# Mutating an antibody against a DUF4367 domain-containing protein

The target is a DUF4367 domain-containing protein from Bacillota: MGTYVEKPSLKVDWEQYADHATNDSMVKRGINQEMVDSYVANGKALSQGNGKYAFVSRDGVAVVTSNGKLVTTWSSANFDANMLEIVDKLFGKGK

The starting antibody Fv, numbered sequentially along each chain: VH: EVQLVESGGGLVKPGGSLRLSCAASGYTEVFYAPHWVRQAPGKGLEWIGYIGHFSGRKHYNEKFKTRFTISVDKAKNSAYLQMNSLRAEDTAVYYCTRDILPLPQHIYWGQGTLVTVSS VL: DIQMTQSPSSLSASVGDRVTITCRASEDIKGFLAWYQQKPGKVPKLLIYDTIPAETGVPSRFSGTGSGTDYTLTISSLQPEDVATYFCQQYYKHHTTFGQGTKLEIK

Here is the predicted structure of the unmutated complex.
């Protein structure tokens, strides 16, 4: 299942899974917790298998486990050409 | 499970051409960024290029851009590497690799196919 | 292209030793760095991606750290099965490059 799925009711659990090393990577990429929450809230879900979901929005991506752990995140500033095409497919070519 | 299988390697003389194939099976809708990577005997890994999933736009290491061409056949879930004007230094194991969308790294690797360029 | 320089190019260590391998990027790669293990006669295997997270099934003795241009893979207690060549890879944006590799042997 590496396809678009109906969006699970899932949020990052910042209290339980506040990984300091993950937070450092977010800061280096210019991403804060509110941005990650926005990616999850506004994004479309792609199943990654093994209980992981990628929430893809025009502004960024968050990969989250089914129990609310943030695995990784990056903003549209770091999208490659393949990623930009995925965004166009999911949200339509309008911007 | 995800599988990548390379084929088409073999012995070829300098100046010759060879077309490598990479067939994907399993969760193929996550495999939209085929890359080619090679490894000469006893050497490190060298990225050749990739093709964008929806645009078909090709991105190459400049070293290979004039002699090597990456293509895809989406209907067959296959990627190809056309190699022309082969030289002895092109002798290597050639791997295809794929990302899982949207993770931008080489998670899946084929077994590799050996290309030997020799007189 | 962004050049990746690994050090050392080879090393020999004893079982139980703490081993560190470093990669330096020619410019800031913002943590878009992976580590691969290639055992003799095998294909490369992803260990660490995004600087820190481990791929499924990777032993806990493997860890990654780093930022900016400087990145480190650590094996906390070397095991006999860790004999391999280790590669870093940057994947910042469209083009990717690998480090030249670090060959690890057991004394």
């Amino acid at each position: 299942m590496g396809t678009y799925v109906e969006k699970p009711s899932l949020k990052v659990d910042w209290e339980q899974y506040a990984d300091h090393a993950t937070n450092d990577s977010m800061v280096k990429r210019g991403i804060n917790q509110e941005m990650v929450d926005s990616y999850v809230a506004n994004g479309k879900a792609l199943s990654q298998g093994n209980g992981k979901y990628a929430f893809v929005s025009r502004d960024g991506v968050a990969v989250v486990t089914s129990n609310g752990k943030l695995v990784t995140t990056w903003s549209s500033a770091n999208f490659d050409a393949n990623m930009l095409e995925i965004v166009d497919k999911l949200f339509g070519k309008g911007k | 499970e995800v599988q990548l299988v390379e084929s088409g390697g073999g012995l070829v003389k300098p100046g010759g051409s060879l077309r490598l194939s990479c067939a994907a099976s399993g969760y193929t809708e996550v495999f939209y960024a085929p890359h080619w990577v090679r490894q000469a005997p006893g050497k490190g890994l060298e990225w050749i290029g990739y093709i964008g999933h929806f645009s078909g736009r090709k991105h190459y290491n400049e070293k290979f851009k004039t002699r090597f061409t990456i293509s895809v056949d989406k209907a067959k879930n296959s990627a190809y590497l056309q190699m022309n004007s082969l030289r002895a230094e092109d002798t290597a194991v050639y791997y295809c690799t794929r990302d899982i969308l949207p993770l931008p790294q080489h998670i899946y690797w084929g077994q590799g196919t050996l290309v030997t360029v020799s007189s | 292209d962004i050049q990746m320089t690994q050090s050392p190019s080879s090393l020999s260590a004893s079982v139980g030793d703490r081993v560190t391998i470093t990669c330096r990027a020619s410019e800031d790669i913002k943590g878009f760095l992976a580590w691969y293990q290639q055992k003799p006669g095998k294909v490369p295997k992803l260990l660490i991606y995004d600087t820190i997270p481990a791929e499924t099934g990777v032993p806990s003795r493997f860890s990654g750290t780093g930022s900016g241009t400087d990145y480190t893979l650590t094996i906390s207690s070397l095991q006999p099965e860790d004999v391999a060549t280790y590669f870093c890879q940057q994947y910042y944006k469209h083009h990717t490059t690998f480090g030249q590799g670090t060959k690890l042997e057991i004394k």

All structures and binding effects here are computed rather than measured, and may be mistaken.

1. With glutamine in place of heavy Tyr27 and Leu101, and lysine in place of heavy Gly52, the variant scores far below the starting design, its parent. Leu101 rests against target Ile86, a greasy contact that glutamine may suit poorly. The variant has no reliable pose, so its contacts are unknown.

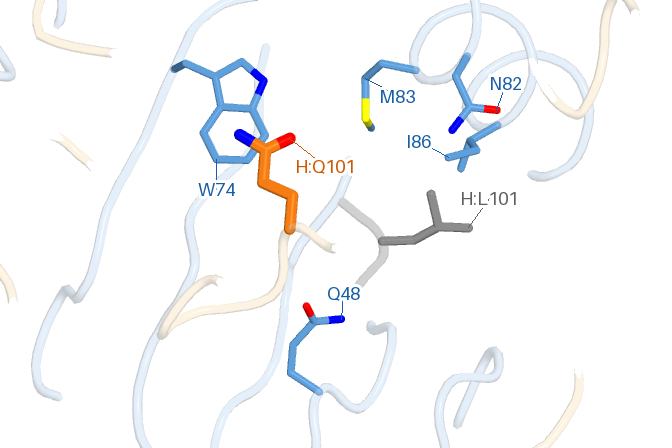
Glutamine in place of heavy Leu101, overlaid near target Trp74, Met83 and Ile86, with the old side chain gray, the new orange and the target blue. Each close-up shows one of several predicted models, with close polar atoms joined by dashes; the text follows the consensus of the predictions, so the two can differ.

2. Aspartate in place of heavy Tyr32, serine in place of heavy Phe54 and threonine in place of light Lys30 are predicted to diminish binding sharply. The pose becomes uncertain. Serine probably cannot cover target Glu85 and Lys89 as the Phe54 ring does.

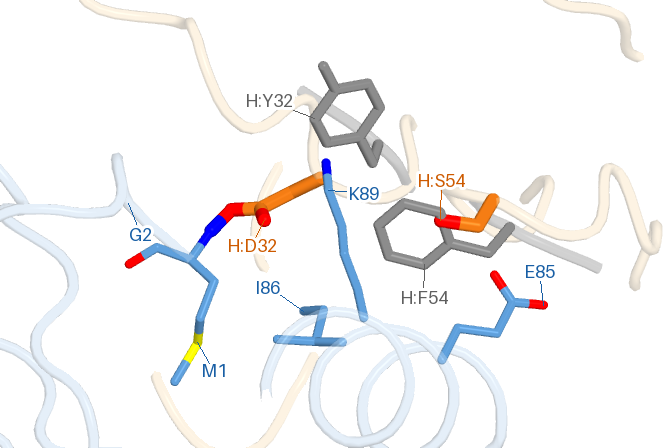
Serine and aspartate in place of heavy Phe54 and Tyr32, with target Met1, Glu85 and Lys89.

3. Given leucine in place of heavy Ile100, asparagine in place of light Asp50 and histidine in place of light Lys93, the modelled interaction gets weaker. No dependable pose emerges. Asp50 forms a salt bridge with target Arg29, which neutral asparagine cannot reproduce; the other two positions only graze the target.

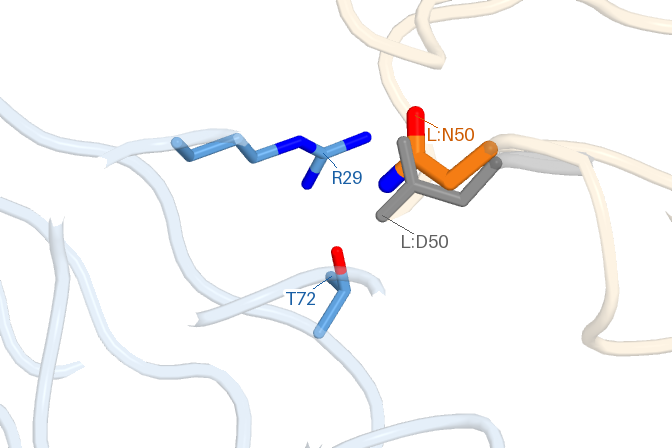
Asparagine in place of light Asp50, overlaid beside target Arg29 and Thr72.

4. Tyrosine in place of heavy His53, leucine in place of heavy Pro102 and asparagine in place of light Asp50 are predicted to impair binding severely. Placement is again uncertain. Besides removing the charge, this variant gives up a rigid proline nestled against target Ala54, Val61, Trp74 and Met83, possibly loosening CDR-H3.

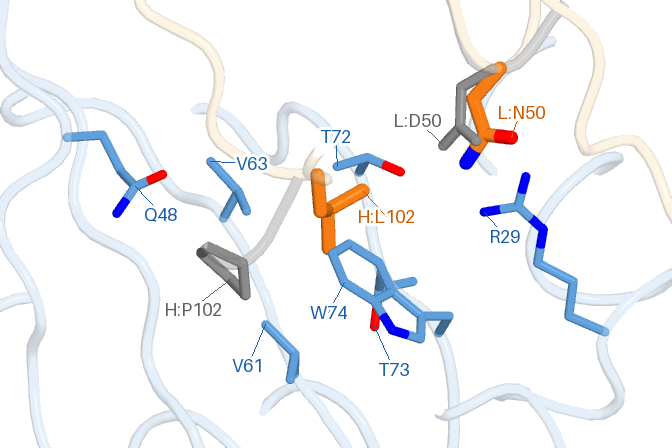
Leucine and asparagine in place of heavy Pro102 and light Asp50, overlaid near target Arg29, Val61 and Trp74.

5. A light chain with aspartate in place of Gly31, tyrosine in place of Asp50 and valine in place of Ile52 scores below the parent. Tyrosine cannot keep the salt bridge to target Arg29, a plausible cost, though no pose is firm enough to confirm it.

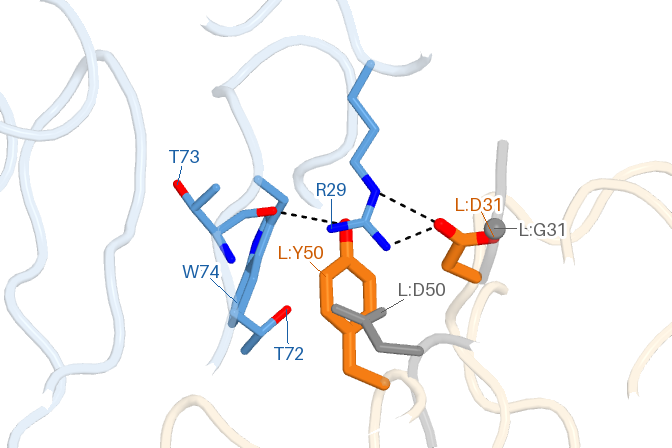
Tyrosine and aspartate in place of light Asp50 and Gly31, near target Arg29 and Thr72.

6. With methionine in place of heavy Phe54, glutamate in place of light Gly31 and tryptophan in place of light Phe32, the antibody is predicted to bind much more weakly. Phe32 lies against target Arg29, Trp74 and Asn78, where a larger ring might not fit. The unresolved pose leaves this speculative.

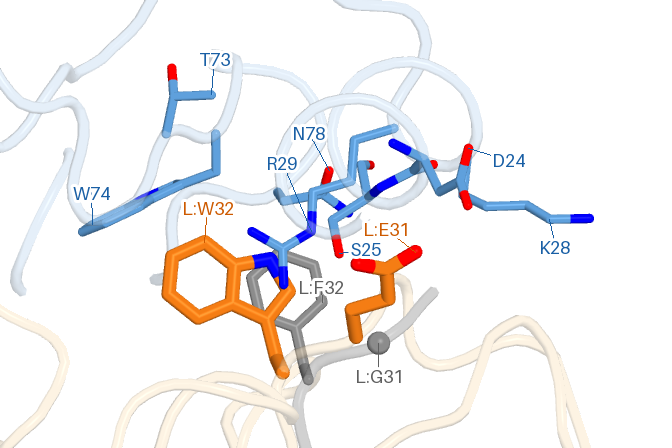
Tryptophan and glutamate in place of light Phe32 and Gly31, overlaid near target Arg29, Trp74 and Asn78.

7. Glutamate in place of heavy Val30, asparagine in place of light Gly31 and aspartate in place of light Ile52 are predicted to improve binding. Asn31 keeps glycine's backbone hydrogen bond to target Arg29 and adds bonds to target Asp24 and Ser25, while light Ser67 also reaches Asp24. These may outweigh placing Asp52 near the like-charged target Asp19. Glu30 only brushes target Gly2. This variant becomes the parent.

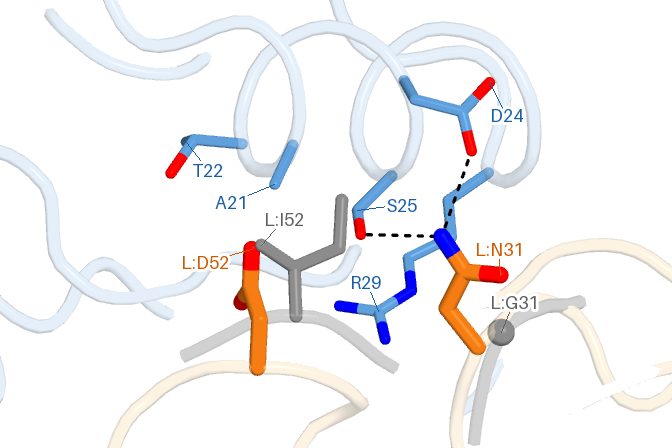
Asparagine and aspartate in place of light Gly31 and Ile52, near target Ala21, Asp24, Ser25 and Arg29.

8. Lysine in place of heavy Ser55, with glutamine in place of heavy Ile100 and Leu103, is predicted to boost binding greatly. Gln103 retains leucine's contact with target Trp74, adds Thr72 and hydrogen-bonds to Gln48, suggesting a site suited to a long polar side chain. Gln100 gains contact with target Met1. Lys55 loses serine's side-chain bond to target Glu85 and approaches the like-charged Lys93.

The pose also shifts: heavy Tyr27 and Glu29 now hydrogen-bond to the target's first three residues, and light Asp52 escapes target Asp19. No single mutation can take the credit, and all three carry forward into the new parent.

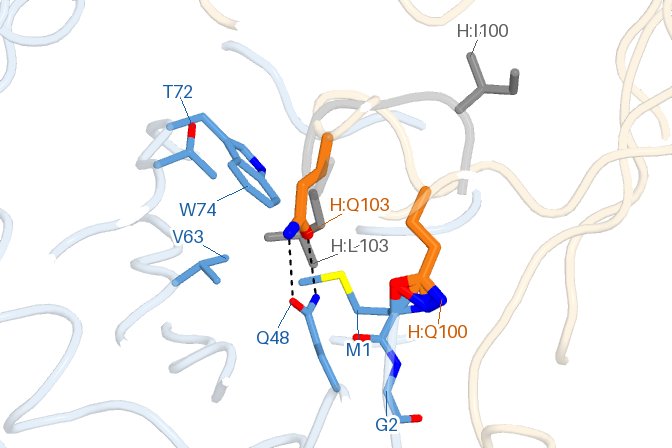
Glutamine in place of heavy Leu103 and Ile100, with the old binder overlaid on the new pose, near target Met1, Gln48 and Trp74.

9. The variant with tyrosine in place of heavy Phe54, glutamate in place of light Asp50 and threonine in place of light Tyr92 scores far below the parent. Glu50 preserves the salt bridge to target Arg29 but loses a backbone bond to Ser25. Tyr54 no longer touches target Ile86, and Thr92 gives up target Asn78. Conserving charge or aromatic character evidently need not conserve fit.

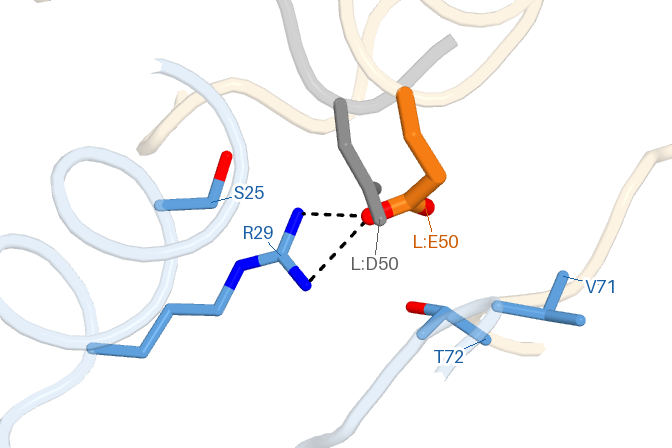
Glutamate in place of light Asp50, among target Ser25, Arg29 and Thr72.

10. Aspartate in place of heavy Tyr27, glycine in place of heavy Arg57 and threonine in place of light Asp50 make the modelled interaction far weaker. The pose is unreliable. Losing the Arg29 salt bridge and Tyr27's hydrogen bond to target Thr3 could loosen both chains at once.

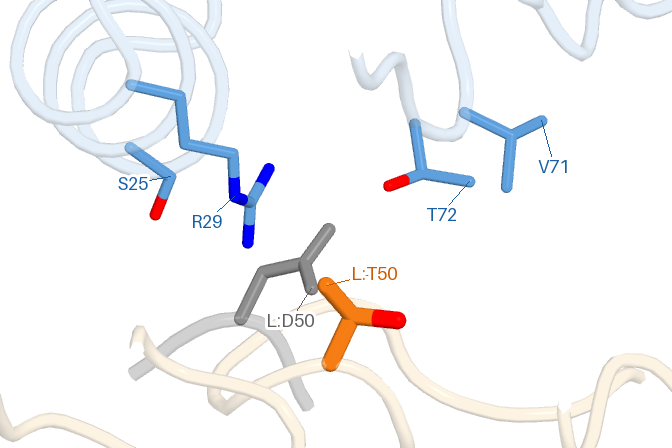
Threonine in place of light Asp50, among target Ser25, Arg29 and Thr72.

11. Phenylalanine in place of heavy Glu29, isoleucine in place of heavy Phe54 and aspartate in place of light Asn31 are predicted to impair binding greatly. Ile54 keeps the same neighbours, and Asp31 trades its backbone bond to target Arg29 for a salt bridge with Lys28. The likelier cost is at the target's N-terminus: Phe29 cannot replace glutamate's bonds to the Met1 and Gly2 backbone, and heavy Tyr27 and Glu30 lose bonds too.

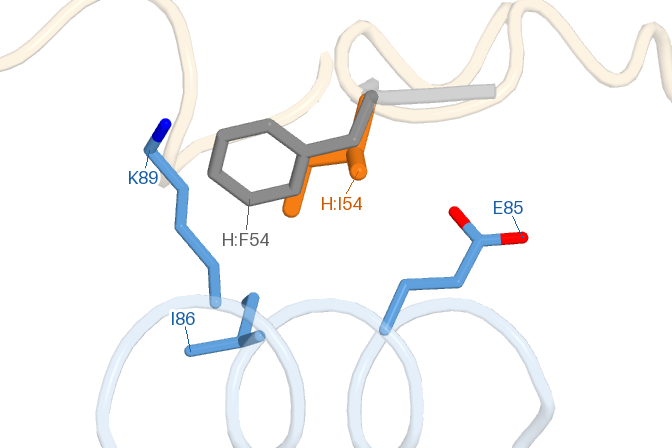
Isoleucine in place of heavy Phe54, beside target Glu85, Ile86 and Lys89.

12. With leucine in place of heavy Phe31, arginine in place of heavy Tyr50 and tyrosine in place of heavy Arg57, predicted binding is much weaker. Phe31 pairs its backbone with target Met1 and Gly2 and sits among Tyr4, Leu46, Ile86, Lys89 and Leu90. Leucine keeps only Ile86, suggesting this largely hydrophobic patch needs the ring. Arg50 also loses tyrosine's contact with target Asn82.

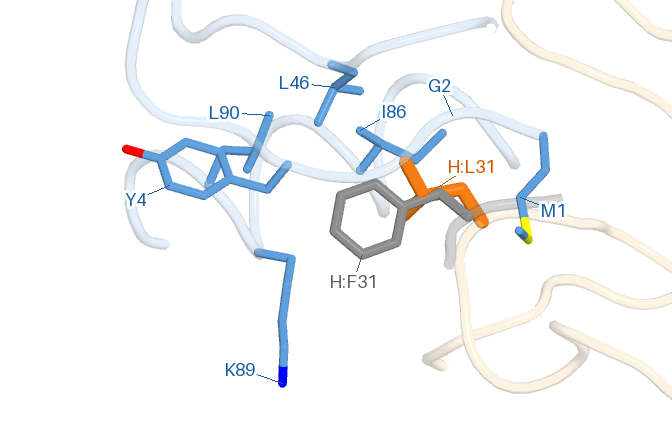
Leucine in place of heavy Phe31, near target Tyr4, Leu46, Ile86 and Leu90.

13. A heavy chain carrying leucine in place of Phe31, arginine in place of Ala33 and histidine in place of Leu101 scores far below the parent. Arg33 exchanges contact with target Asn82 for a salt bridge to Asp80, and His101 hydrogen-bonds to target Tyr4. These gains apparently cannot compensate for Leu31, which touches only target Tyr4 and again loses the backbone pairing.

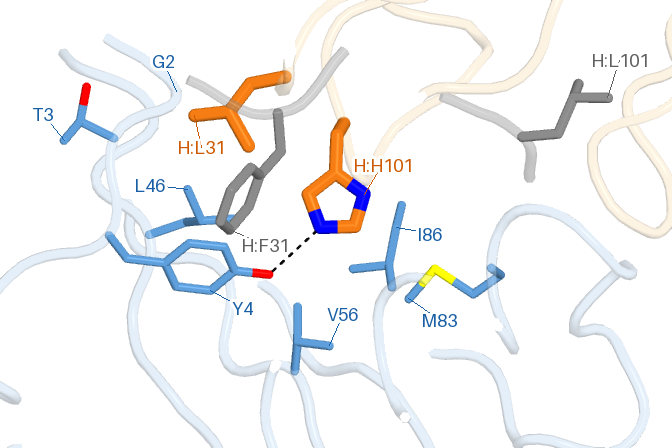
Leucine and histidine in place of heavy Phe31 and Leu101, near target Tyr4, Met83 and Ile86.

14. Isoleucine in place of heavy Glu29, tryptophan in place of heavy Gln100 and threonine in place of light Tyr49 are predicted to diminish binding steeply. No trustworthy pose remains. Isoleucine's side chain cannot hydrogen-bond to the target's N-terminus, and threonine may be too short to reach target Val71 as Tyr49 does.

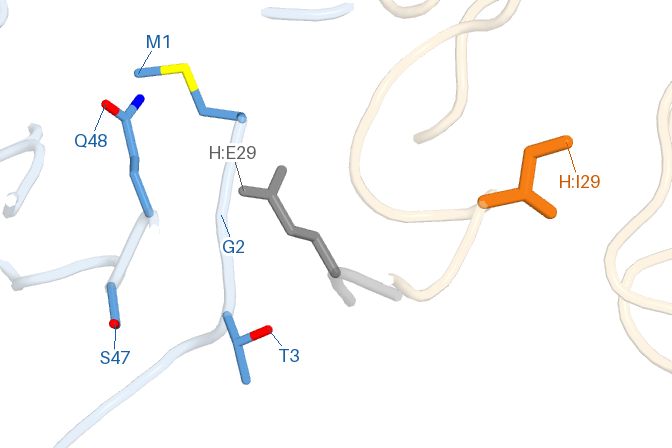
Isoleucine in place of heavy Glu29, overlaid near target Met1, Gly2 and Thr3.

15. With threonine in place of heavy Lys55, arginine in place of light Tyr49 and valine in place of light Tyr92, the modelled interaction gets much weaker. Thr55 bonds to target Asn82 instead of Glu85 and avoids Lys93. However, Arg49 swaps contact with target Val71 for likely repulsion from Lys52, and Val92 scarcely reaches tyrosine's partner, target Asn78. Heavy Gln103 also loses its bond to target Gln48.

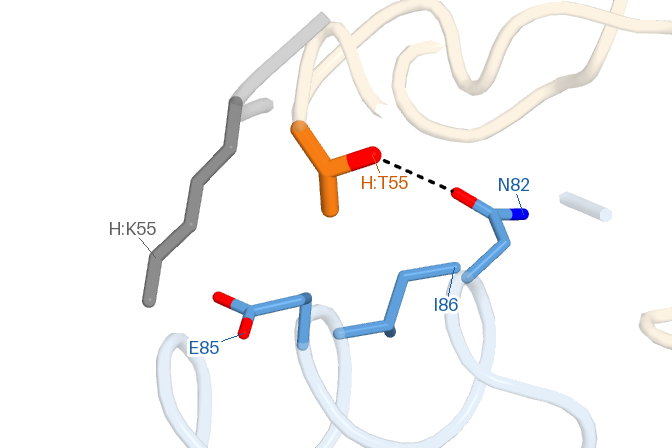
Threonine in place of heavy Lys55, near target Asn82 and Glu85.

16. The variant with histidine in place of heavy Thr28, serine in place of heavy Glu29 and tyrosine in place of heavy Lys55 is predicted to bind more weakly. Tyr55 removes a like-charge pairing and spreads across target Glu85, Asp88, Lys89 and Lys93, while His28 makes no steady contact. Ser29 bonds to target Gly2 but not Met1, so a looser N-terminal hold may explain the decline.

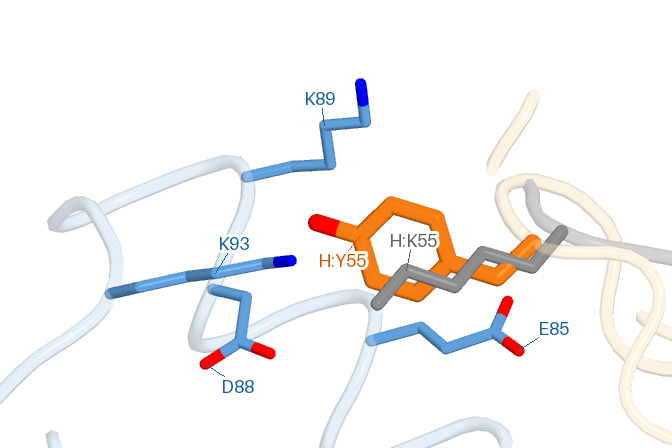
Tyrosine in place of heavy Lys55, beside target Glu85, Asp88, Lys89 and Lys93.

17. Histidine in place of heavy Glu29, tyrosine in place of light Asn31 and serine in place of light Pro53 score far below the parent. His29 touches target Gly2 and Gln48 without glutamate's hydrogen bonds. Tyr31 adds contact with target Ser25, but Ser53 leaves target His20, light Lys30 and Asp50 lose backbone bonds, and light Asp52 nears the like-charged target Asp24. Both chains probably contribute.

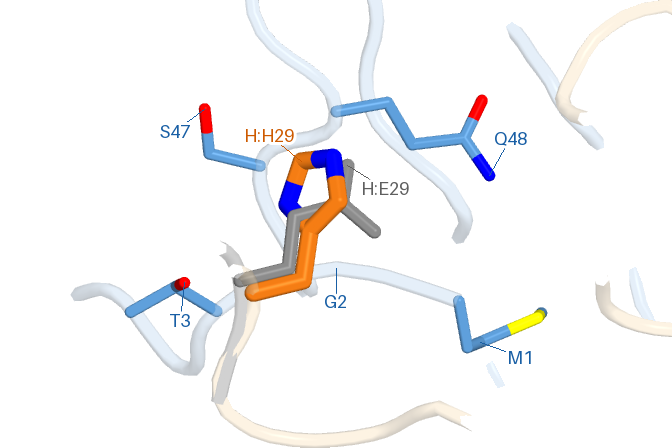
Histidine in place of heavy Glu29, near target Met1, Gly2 and Gln48.

The best design is variant 8, which includes the mutations of variant 7, has a confident modelled interface and scores far above the start: VH: EVQLVESGGGLVKPGGSLRLSCAASGYTEEFYAPHWVRQAPGKGLEWIGYIGHFKGRKHYNEKFKTRFTISVDKAKNSAYLQMNSLRAEDTAVYYCTRDQLPQPQHIYWGQGTLVTVSS VL: DIQMTQSPSSLSASVGDRVTITCRASEDIKNFLAWYQQKPGKVPKLLIYDTDPAETGVPSRFSGTGSGTDYTLTISSLQPEDVATYFCQQYYKHHTTFGQGTKLEIK

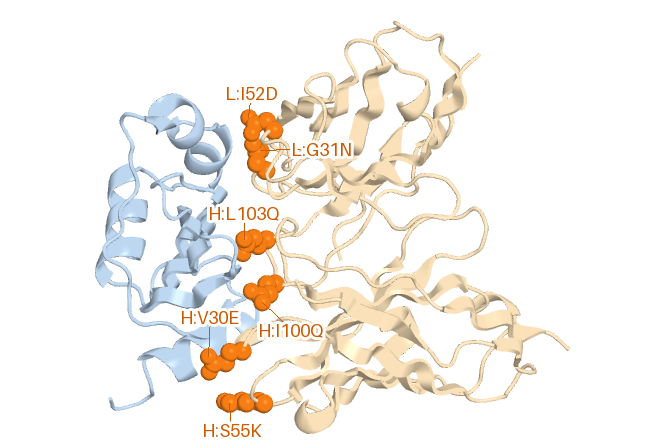
The final complex, target pale blue and binder pale orange, with side chains that differ from the start as orange spheres.

Because mutations always came in threes, preferences at single positions remain inferences. The predictions favor a heavy CDR-H1 that holds the target's N-terminus, with Tyr27, Glu29 and Glu30 supplying hydrogen bonds and Phe31 filling the patch around target Tyr4, Leu46 and Ile86. They also favor phenylalanine at heavy 54 against the target's Glu85–Lys89 helix, and heavy Pro102 and Gln103 against target Trp74, with the glutamine bonding to Gln48.

On the light chain, they favor a short acid, Asp50, facing target Arg29, a neutral Asn31 nearby, and aromatic side chains at 32, 49 and 92 against target Trp74, Val71 and Asn78. They argue against shrinking heavy Phe31, replacing heavy Glu29 or light Asp50, putting a positive charge near target Lys52, or gaining a salt bridge at the expense of these anchors.